# Fitting a nanobody to the strands of an Immunity 53 protein

An exposed face of β-strands poses a mixed chemical problem. Hydrophobic side chains lie beside charged and polar ones, and a binder has to cover the former without stranding the latter away from water or a partner. Here that face belongs to an Immunity 53 family protein from Terriglobia, possibly a single domain of it, and the binder is a nanobody.

Target sequence: MPPIEFLQSWYLAQCDGEWEHALGVTIETLDNPGWMVTIDLAGTPLEDHPMPPVRRELSPNDWLVCGVDHNRFRGQGDGQKLGEIIDIFQKWAAAKPGSRRSPR

Starting nanobody: QVQLVESGGGLVQAGGSLRLSCAASRRIPGLYAMAWFRQAPGKEREFVAKIKWDDGSTTYGDSVKGRFTISRDNAEYLVYLQMDSLKPEDTAVYYCAALVFSFVDNSERDFAYWGQGTQVTVSS

Predicted complex (target, then binder):
């Protein structure tokens, strides 16, 4: 599944009339320049689910940092990294036990 | 979009003092720390001081330790840098920055939001 389509579907699955009122997804640009993606995890199946940090710093124009702190996924990266940040979230979210696609 | 705005820069004689302020334009959810960096002409940006947002613990660069003090106002998203015993080598543009990750170091790449800077000039 393309990262953007996954994020849209994941977001809709969290909407219950309460979560999306107080929490959600934010995508913004950074002055570095680059992208920041923030995804609230409290009240979702990913609450308290650990993520190994991902960090790559190859050059001023090729960098990315993703991780989870205090039930919040955050990814930041250079201007070409928006899709990859969302892909990292998708792959981490898909590793959560209890996927309906495969009972075991 | 979060914007950081520095103020309090200016011209001061060696041995003098200045106090810098930094204000965020809105809340920064999950803010882990705020920091000051500086960049002198022809040099790379240098870490100056950091304050953790939750407990107020501080870290200083070796060149400013004992002379500079970072502090914060949690409720207002304000951070301050008190600079005492200023030297000509403290002349630089001073930048405020915000960190939203707990698992990184004091590299400038790790900070998500930056101000445009305020000039500090220390005359001999």

Every structure here is predicted, and every binding outcome is inferred from those structures, not measured. Numbering runs sequentially along each chain and follows no antibody scheme. Mutations are always in the nanobody, whose binding loops are called CDRs. Each variant is made from the reference, the best design so far, and compared with it.

## 1. p.Phe101Tyr

Phe101, in CDR3, rests against target Val65, Cys66, Arg74 and Gln76. Adding a hydroxyl with p.Phe101Tyr is computed to be unfavorable, so the starting design remains the reference. No reliable pose emerges, but the hydroxyl may crowd the site or lose water without gaining a partner.

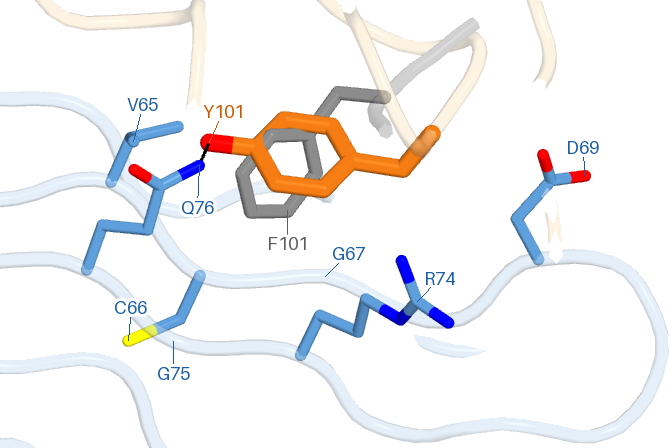
The p.Phe101Tyr site, with the old side chain gray, the new one orange, and target residues including Val65, Cys66, Arg74 and Gln76 blue. Only one of the repeated predictions is pictured each time, with dashes for its possible hydrogen bonds; some don't hold up in repeat predictions, and the text doesn't count them.

## 2. p.Tyr113Gly

The mutation p.Tyr113Gly removes a CDR3 side chain that hydrogen-bonds to target Glu28 and lies against Glu28 and Leu30. The variant underperforms in silico and is dropped. Its placement is uncertain, though glycine cannot supply those side-chain contacts and probably loosens the loop.

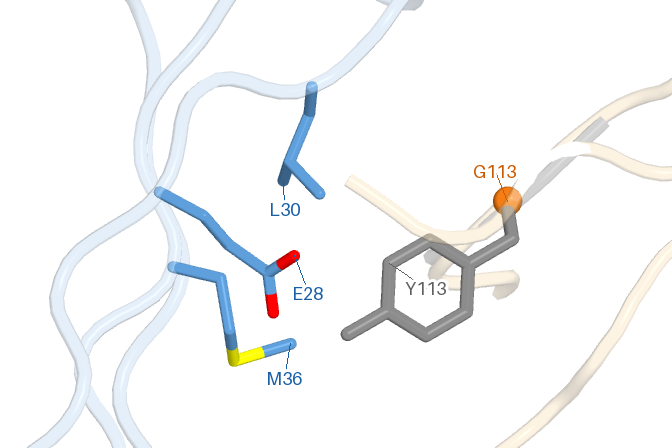
Target Glu28, Leu30 and Met36 around p.Tyr113Gly, overlaid on the reference pose.

## 3. p.Val100Phe and p.Val104Pro

Two CDR3 valines change: Val100 leans on target Arg74, while Val104 grazes target Val65. The pair is predicted to be harmless but offers no advantage, and is not kept.

Phe100 reaches target Met36 as well as Arg74, Pro104 brushes target Arg55, and binder Phe101 gains target Gly67. However, binder Ser102 loses a hydrogen bond to target Asp69, and binder Phe103 leaves target Pro53 and Gly67. Gains and losses plausibly cancel.

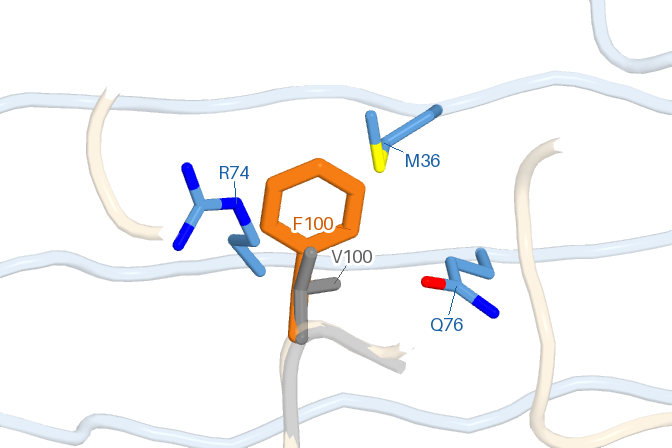
The p.Val100Phe site with target Met36, Arg74 and Gln76.

## 4. p.Phe103Ile

Phe103 in CDR3 covers target Pro53, Val65 and Gly67. Substituting isoleucine is computed to be neutral, leaving the reference unchanged. Ile103 only skims target Pro53, Arg55 and Val65, which suggests that the ring's fuller packing is dispensable.

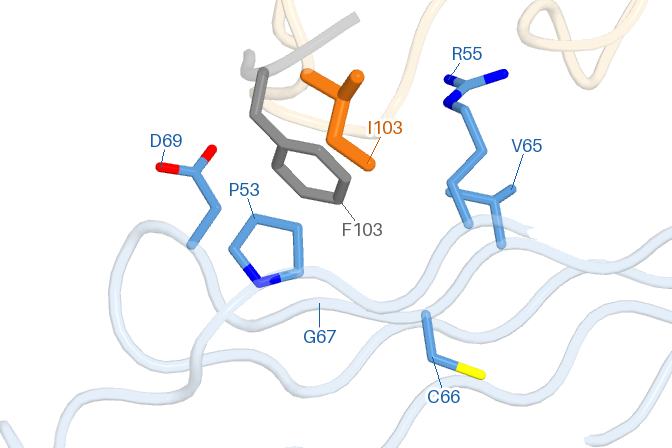
Target Pro53, Arg55, Val65 and Gly67 around p.Phe103Ile.

## 5. p.Gly30Tyr and p.Ser102Arg

Gly30 in CDR1 lightly contacts target Arg72 and Arg74, and Ser102 in CDR3 hydrogen-bonds to target Asp69 through backbone and side chain. Enlarging both is predicted to be harmful, and neither mutation stays. The complex cannot be modelled with confidence. Arginine might seem suited to a nearby aspartate, but either new side chain could be too bulky.

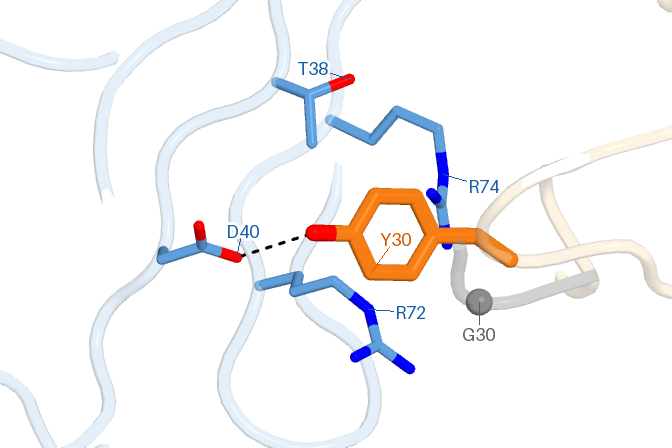
The p.Gly30Tyr site with target Thr38, Asp40, Arg72 and Arg74.

## 6. p.Ser102Asp

Now Ser102 alone changes, putting a carboxylate in place of the hydroxyl that bonds to target Asp69. This is computed to be unfavorable, and serine stays. Repulsion between the aspartates is a reasonable guess, as is crowding, although no dependable pose shows either.

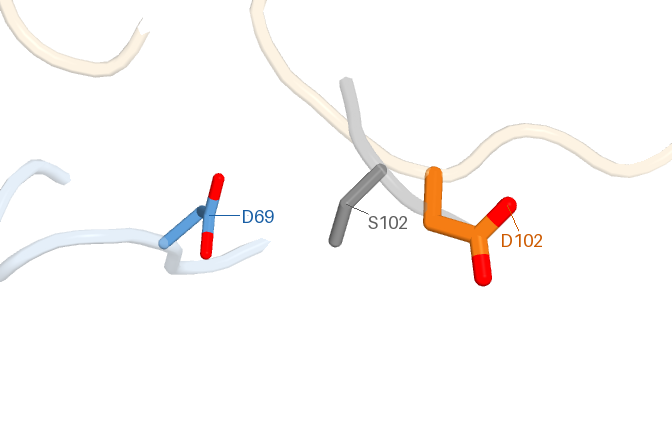
Target Asp69 beside p.Ser102Asp.

## 7. p.Phe111Asn and p.Tyr113His

Within CDR3, Phe111 makes glancing contact with target Asn32 and Gln76, whereas Tyr113 engages target Glu28 and Leu30. The double mutant underperforms in silico and is set aside, its pose unresolved. Histidine may fall short of target Glu28, or the loop may need the Phe111 ring for its own shape.

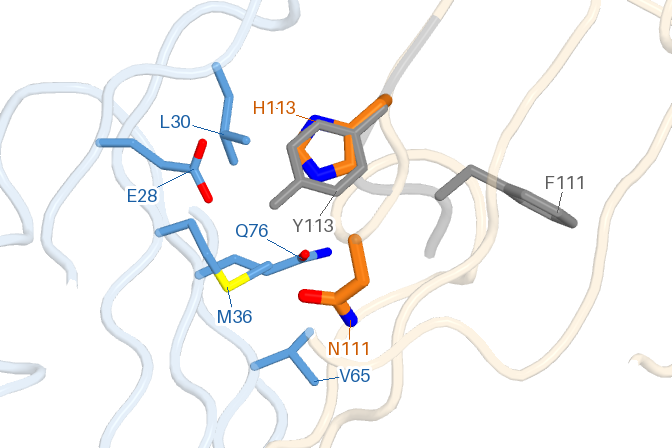
Both p.Phe111Asn and p.Tyr113His, overlaid on the reference pose, with target Glu28, Leu30, Met36, Val65 and Gln76.

## 8. p.Phe103Trp

With p.Phe103Trp, an indole replaces the phenyl ring lying over target Pro53, Val65 and Gly67. The mutation is predicted to be harmful and is discarded. No trustworthy pose results. Since the smaller isoleucine is tolerated, tryptophan may exceed the available room.

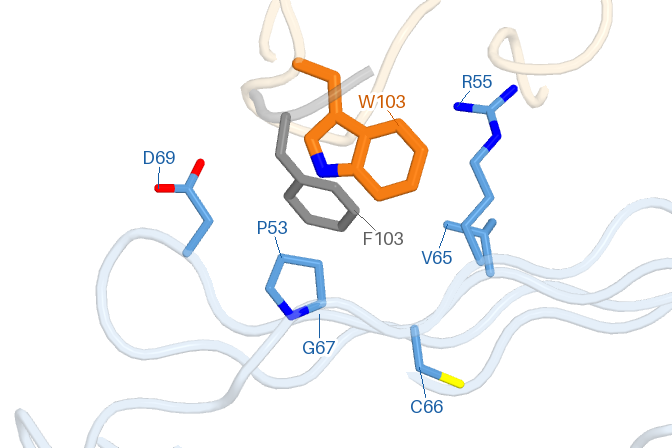
The p.Phe103Trp site with target Pro53, Arg55, Val65 and Gly67.

## 9. p.Pro29Lys and p.Phe101Tyr

Pro29 in CDR1 hydrogen-bonds through its backbone to target Arg74. Here it becomes lysine, while Phe101, over target Val65, Cys66, Arg74 and Gln76, again becomes tyrosine. The combination is computed to be unfavorable and is not retained. Its contacts are uncertain, and because p.Phe101Tyr underperforms alone, the lysine cannot be assigned blame.

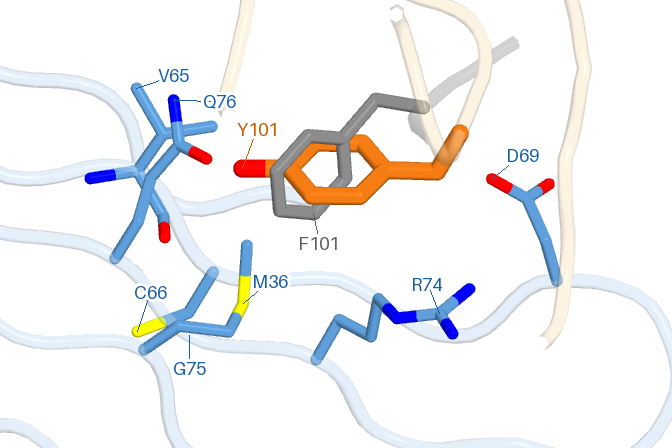
Target Val65, Cys66, Arg74 and Gln76 around p.Phe101Tyr, overlaid on the reference pose.

## 10. p.Ser102Asn

An uncharged amide replaces the Ser102 hydroxyl that bonds to target Asp69. In silico, p.Ser102Asn underperforms, and the reference stands. The variant has no convincing pose, but charge alone cannot explain this position. Every replacement tried is larger than serine, so tight space or local loop geometry is a likelier common cause.

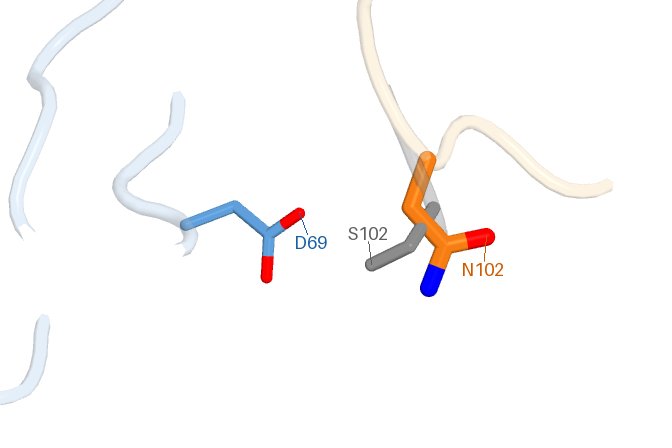
The p.Ser102Asn site with target Asp69.

## 11. p.Ser107Thr

Ser107 in CDR3 just reaches target Arg55. Adding a methyl group through p.Ser107Thr is predicted to be harmless, with no gain to carry forward. Thr107 grazes target Arg55 and Glu57, consistent with an edge position that has room to spare.

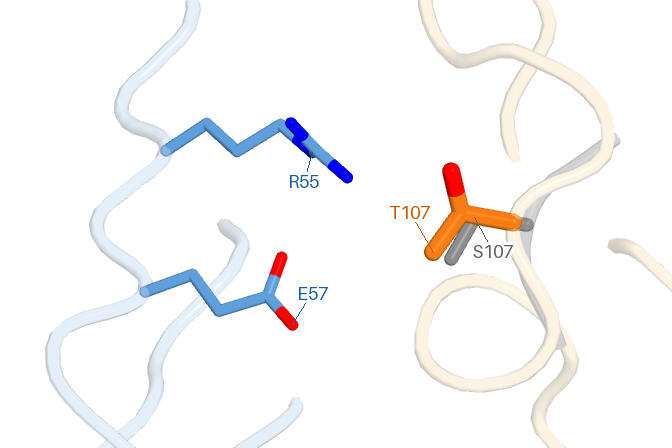
Target Arg55 and Glu57 near p.Ser107Thr.

## 12. p.Val100Arg

Val100 sits against target Arg74, and p.Val100Arg makes it long and positively charged. The change is computed to be unfavorable, so valine remains. Although the new arrangement is unclear, bringing two guanidinium groups together may carry an electrostatic cost.

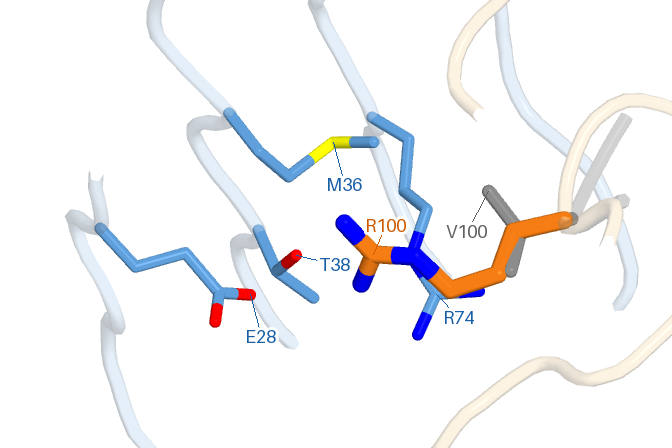
The p.Val100Arg site, overlaid on the reference pose, with target Glu28, Met36, Thr38 and Arg74.

## 13. p.Ala112Gly

Ala112 in CDR3 lightly touches target Leu30, Asn32, Met36 and Gln76. Removing its methyl group is predicted to be helpful, and this variant becomes the reference.

Gly112 still brushes target Leu30, Asn32 and Gln76, while its binder neighbor Tyr113 now settles against target Met36. The benefit is probably indirect: glycine takes less space and allows more backbone angles, which may help the loop seat itself.

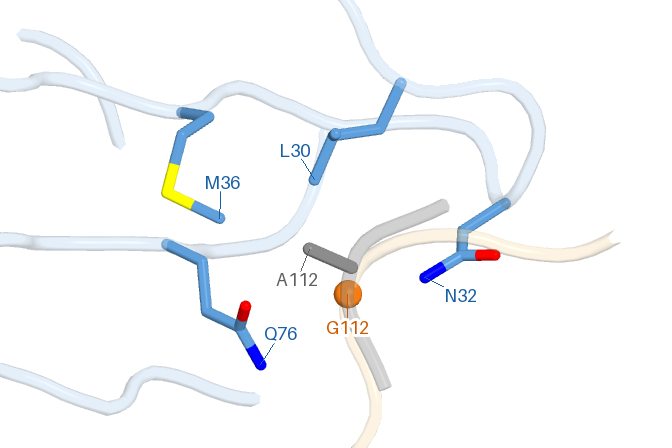
Target Leu30, Asn32, Met36 and Gln76 around p.Ala112Gly.

## 14. p.Arg26Thr and p.Gly30Arg

These mutations move a positive charge along CDR1. In the reference, Arg26 forms a salt bridge with target Glu28, and Gly30 skims target Arg72 and Arg74. The pair is computed to be strongly unfavorable and is rejected. No pose is credible, but giving up a salt bridge and placing arginine near target arginines could both contribute.

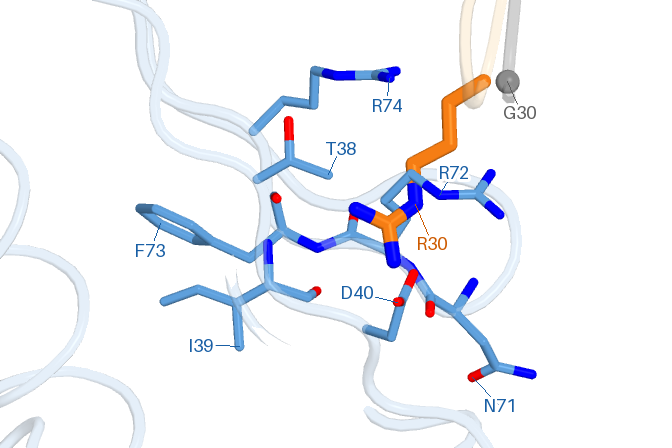
The p.Gly30Arg site, overlaid on the reference pose, with target Asp40, Arg72 and Arg74.

## 15. p.Val100Ser and p.Phe101Trp

Val100 and Phe101 both contact target Arg74, with Phe101 also covering target Val65, Cys66 and Gln76. Making the first polar and the second larger is predicted to be very harmful, so both stay as they are. The complex is poorly defined. Lost packing from serine, crowding from tryptophan, or both may be responsible.

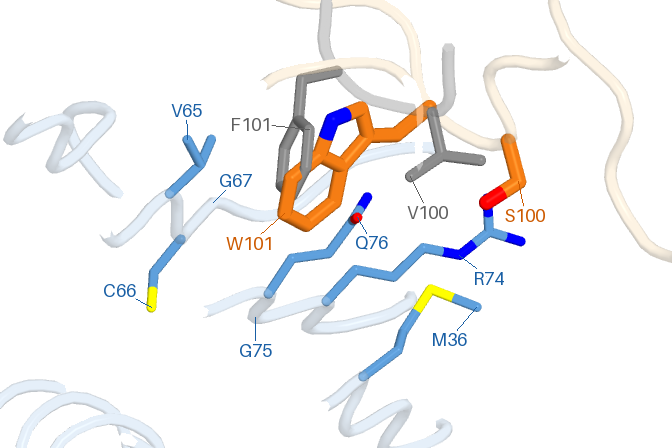
Target Met36, Val65, Arg74 and Gln76 around p.Val100Ser and p.Phe101Trp.

## 16. p.Pro29His

Histidine replaces Pro29, whose backbone bonds to target Arg74. This variant underperforms in silico and is not kept. His29 preserves that bond, binder Asp105 gains a salt bridge to target Arg55 relative to the reference, and binder Phe101 loses target Cys66. These contacts do not clearly explain the result; proline's rigidity may matter.

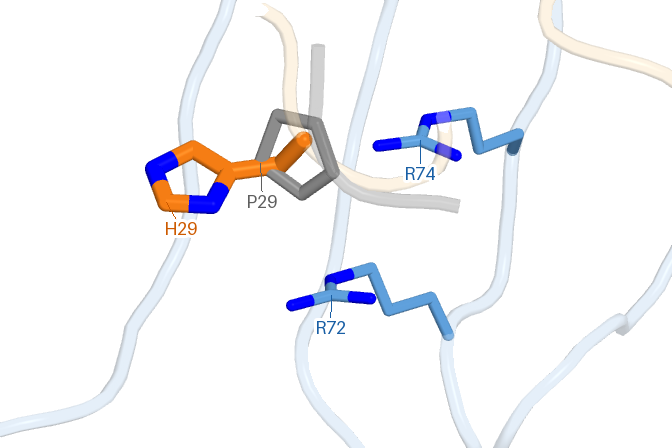
The p.Pro29His site with target Arg72 and Arg74.

## 17. p.Phe101Met

A flexible thioether replaces the Phe101 ring over target Val65, Cys66, Arg74 and Gln76. The exchange is computed to be neutral, and the reference keeps phenylalanine.

Met101 holds all those partners except Cys66. Elsewhere in the binder, Val100 gains a backbone hydrogen bond to target Arg74, Phe103 reaches target Val68 and Asp69, and Tyr113 leaves target Met36. Position 101 seems to need a hydrophobic side chain of suitable size more than an aromatic ring.

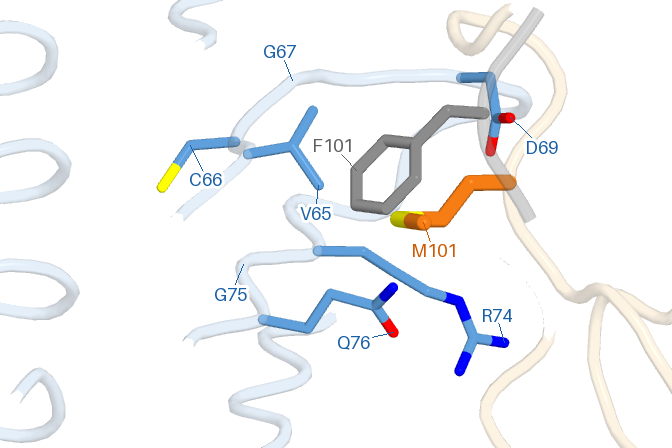
Target Val65, Cys66, Arg74 and Gln76 around p.Phe101Met.

## 18. p.Arg109Asn and p.Asp110Phe

Two CDR3 charges are removed together. Arg109 lies against target Glu57 and Pro60 and forms a salt bridge with Glu57. Asp110 pairs with target Arg55 and bonds through its backbone to target Gln76. The variant outperforms the reference in silico and replaces it, adding both mutations to p.Ala112Gly.

Asn109 hydrogen-bonds to target Glu57 and Trp63, rests on Trp63, and makes backbone bonds to target Asn32 and Gln76. Phe110 spreads over target Arg55, Glu57 and Val65 while keeping its backbone bond. Binder Phe111 gains a backbone bond to target Asn32. Against this, binder Ser102 loses its bonds to target Asp69, binder Tyr113 loses target Met36, and binder Asp105 approaches the like-charged target Glu57.

Exposed salt bridges often contribute little because water competes for the charges, so packing and neutral hydrogen bonds may be the better trade. Neither mutation can be credited alone.

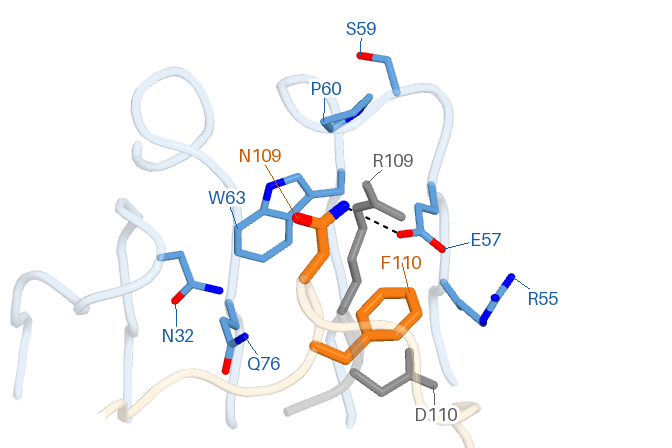
Both p.Arg109Asn and p.Asp110Phe with target Asn32, Arg55, Glu57, Trp63 and Gln76.

## 19. p.Val100His

With p.Val100His, an imidazole replaces the small hydrophobic side chain leaning on target Arg74. The mutation is computed to be strongly favorable and joins the reference.

His100 contacts target Met36 and Arg74 and hydrogen-bonds to target Gln76, while binder Asn109 adds packing against target Glu57. Backbone bonds disappear between binder Pro29 and target Arg74, and between binder Asn109 and Phe110 and target Gln76.

Histidine plausibly suits the site because it combines a flat ring with hydrogen bonding and can remain uncharged. Phenylalanine lacks the polar atoms, serine lacks the reach, and arginine brings a charge, although the first two appear only in double mutants and all three in earlier references.

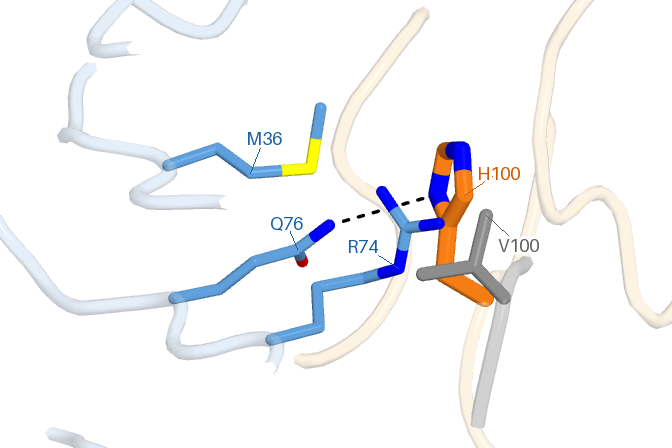
The p.Val100His site with target Met36, Arg74 and Gln76.

## What this target wants from a binder

The best design overall carries p.Val100His, p.Arg109Asn, p.Asp110Phe and p.Ala112Gly. It far outperforms the starting nanobody in silico, and its interface is predicted with confidence.

Final nanobody: QVQLVESGGGLVQAGGSLRLSCAASRRIPGLYAMAWFRQAPGKEREFVAKIKWDDGSTTYGDSVKGRFTISRDNAEYLVYLQMDSLKPEDTAVYYCAALHFSFVDNSENFFGYWGQGTQVTVSS

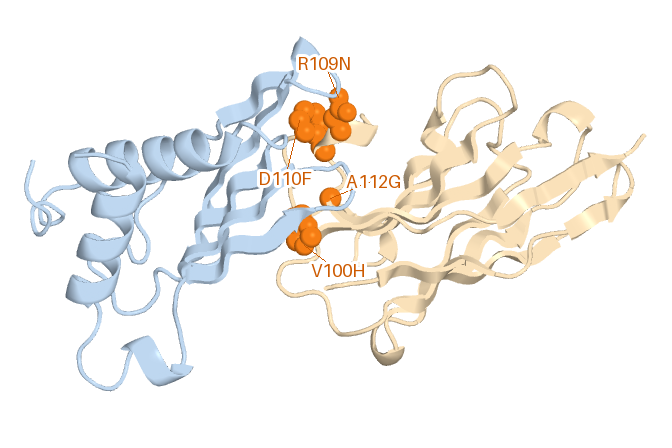
The whole final complex, with the target pale blue, the binder pale orange and side chains that differ from the start as orange spheres.

CDR3 carries most of the modelled interface. At its center, the predictions favor histidine at binder position 100, against target Met36, Arg74 and Gln76. Beside it they favor moderately sized hydrophobic residues around target Val65: phenylalanine or methionine at 101 and phenylalanine or isoleucine at 103, with a small serine between them.

Around target Arg55, Glu57 and Trp63, they prefer binder Asn109 and Phe110 together over the original charged pair. Binder Val104 and Asp105 also engage target Arg55, and binder Ser107 bonds to target Glu57. Glycine is favored at 112, in a stretch where the backbones of binder Asn109, Phe111, Gly112 and framework Trp114 bond to the target loop at Asp31 and Asn32. Binder Tyr113, bonded to target Glu28, appears worth keeping.

The predictions disfavor arginine at binder position 100, tyrosine at 101, the larger residues tried at 102, tryptophan at 103 and glycine at 113. In CDR1, they favor keeping Pro29 over histidine and leaving arginine at 26 rather than moving it to 30, beside the target's own arginines.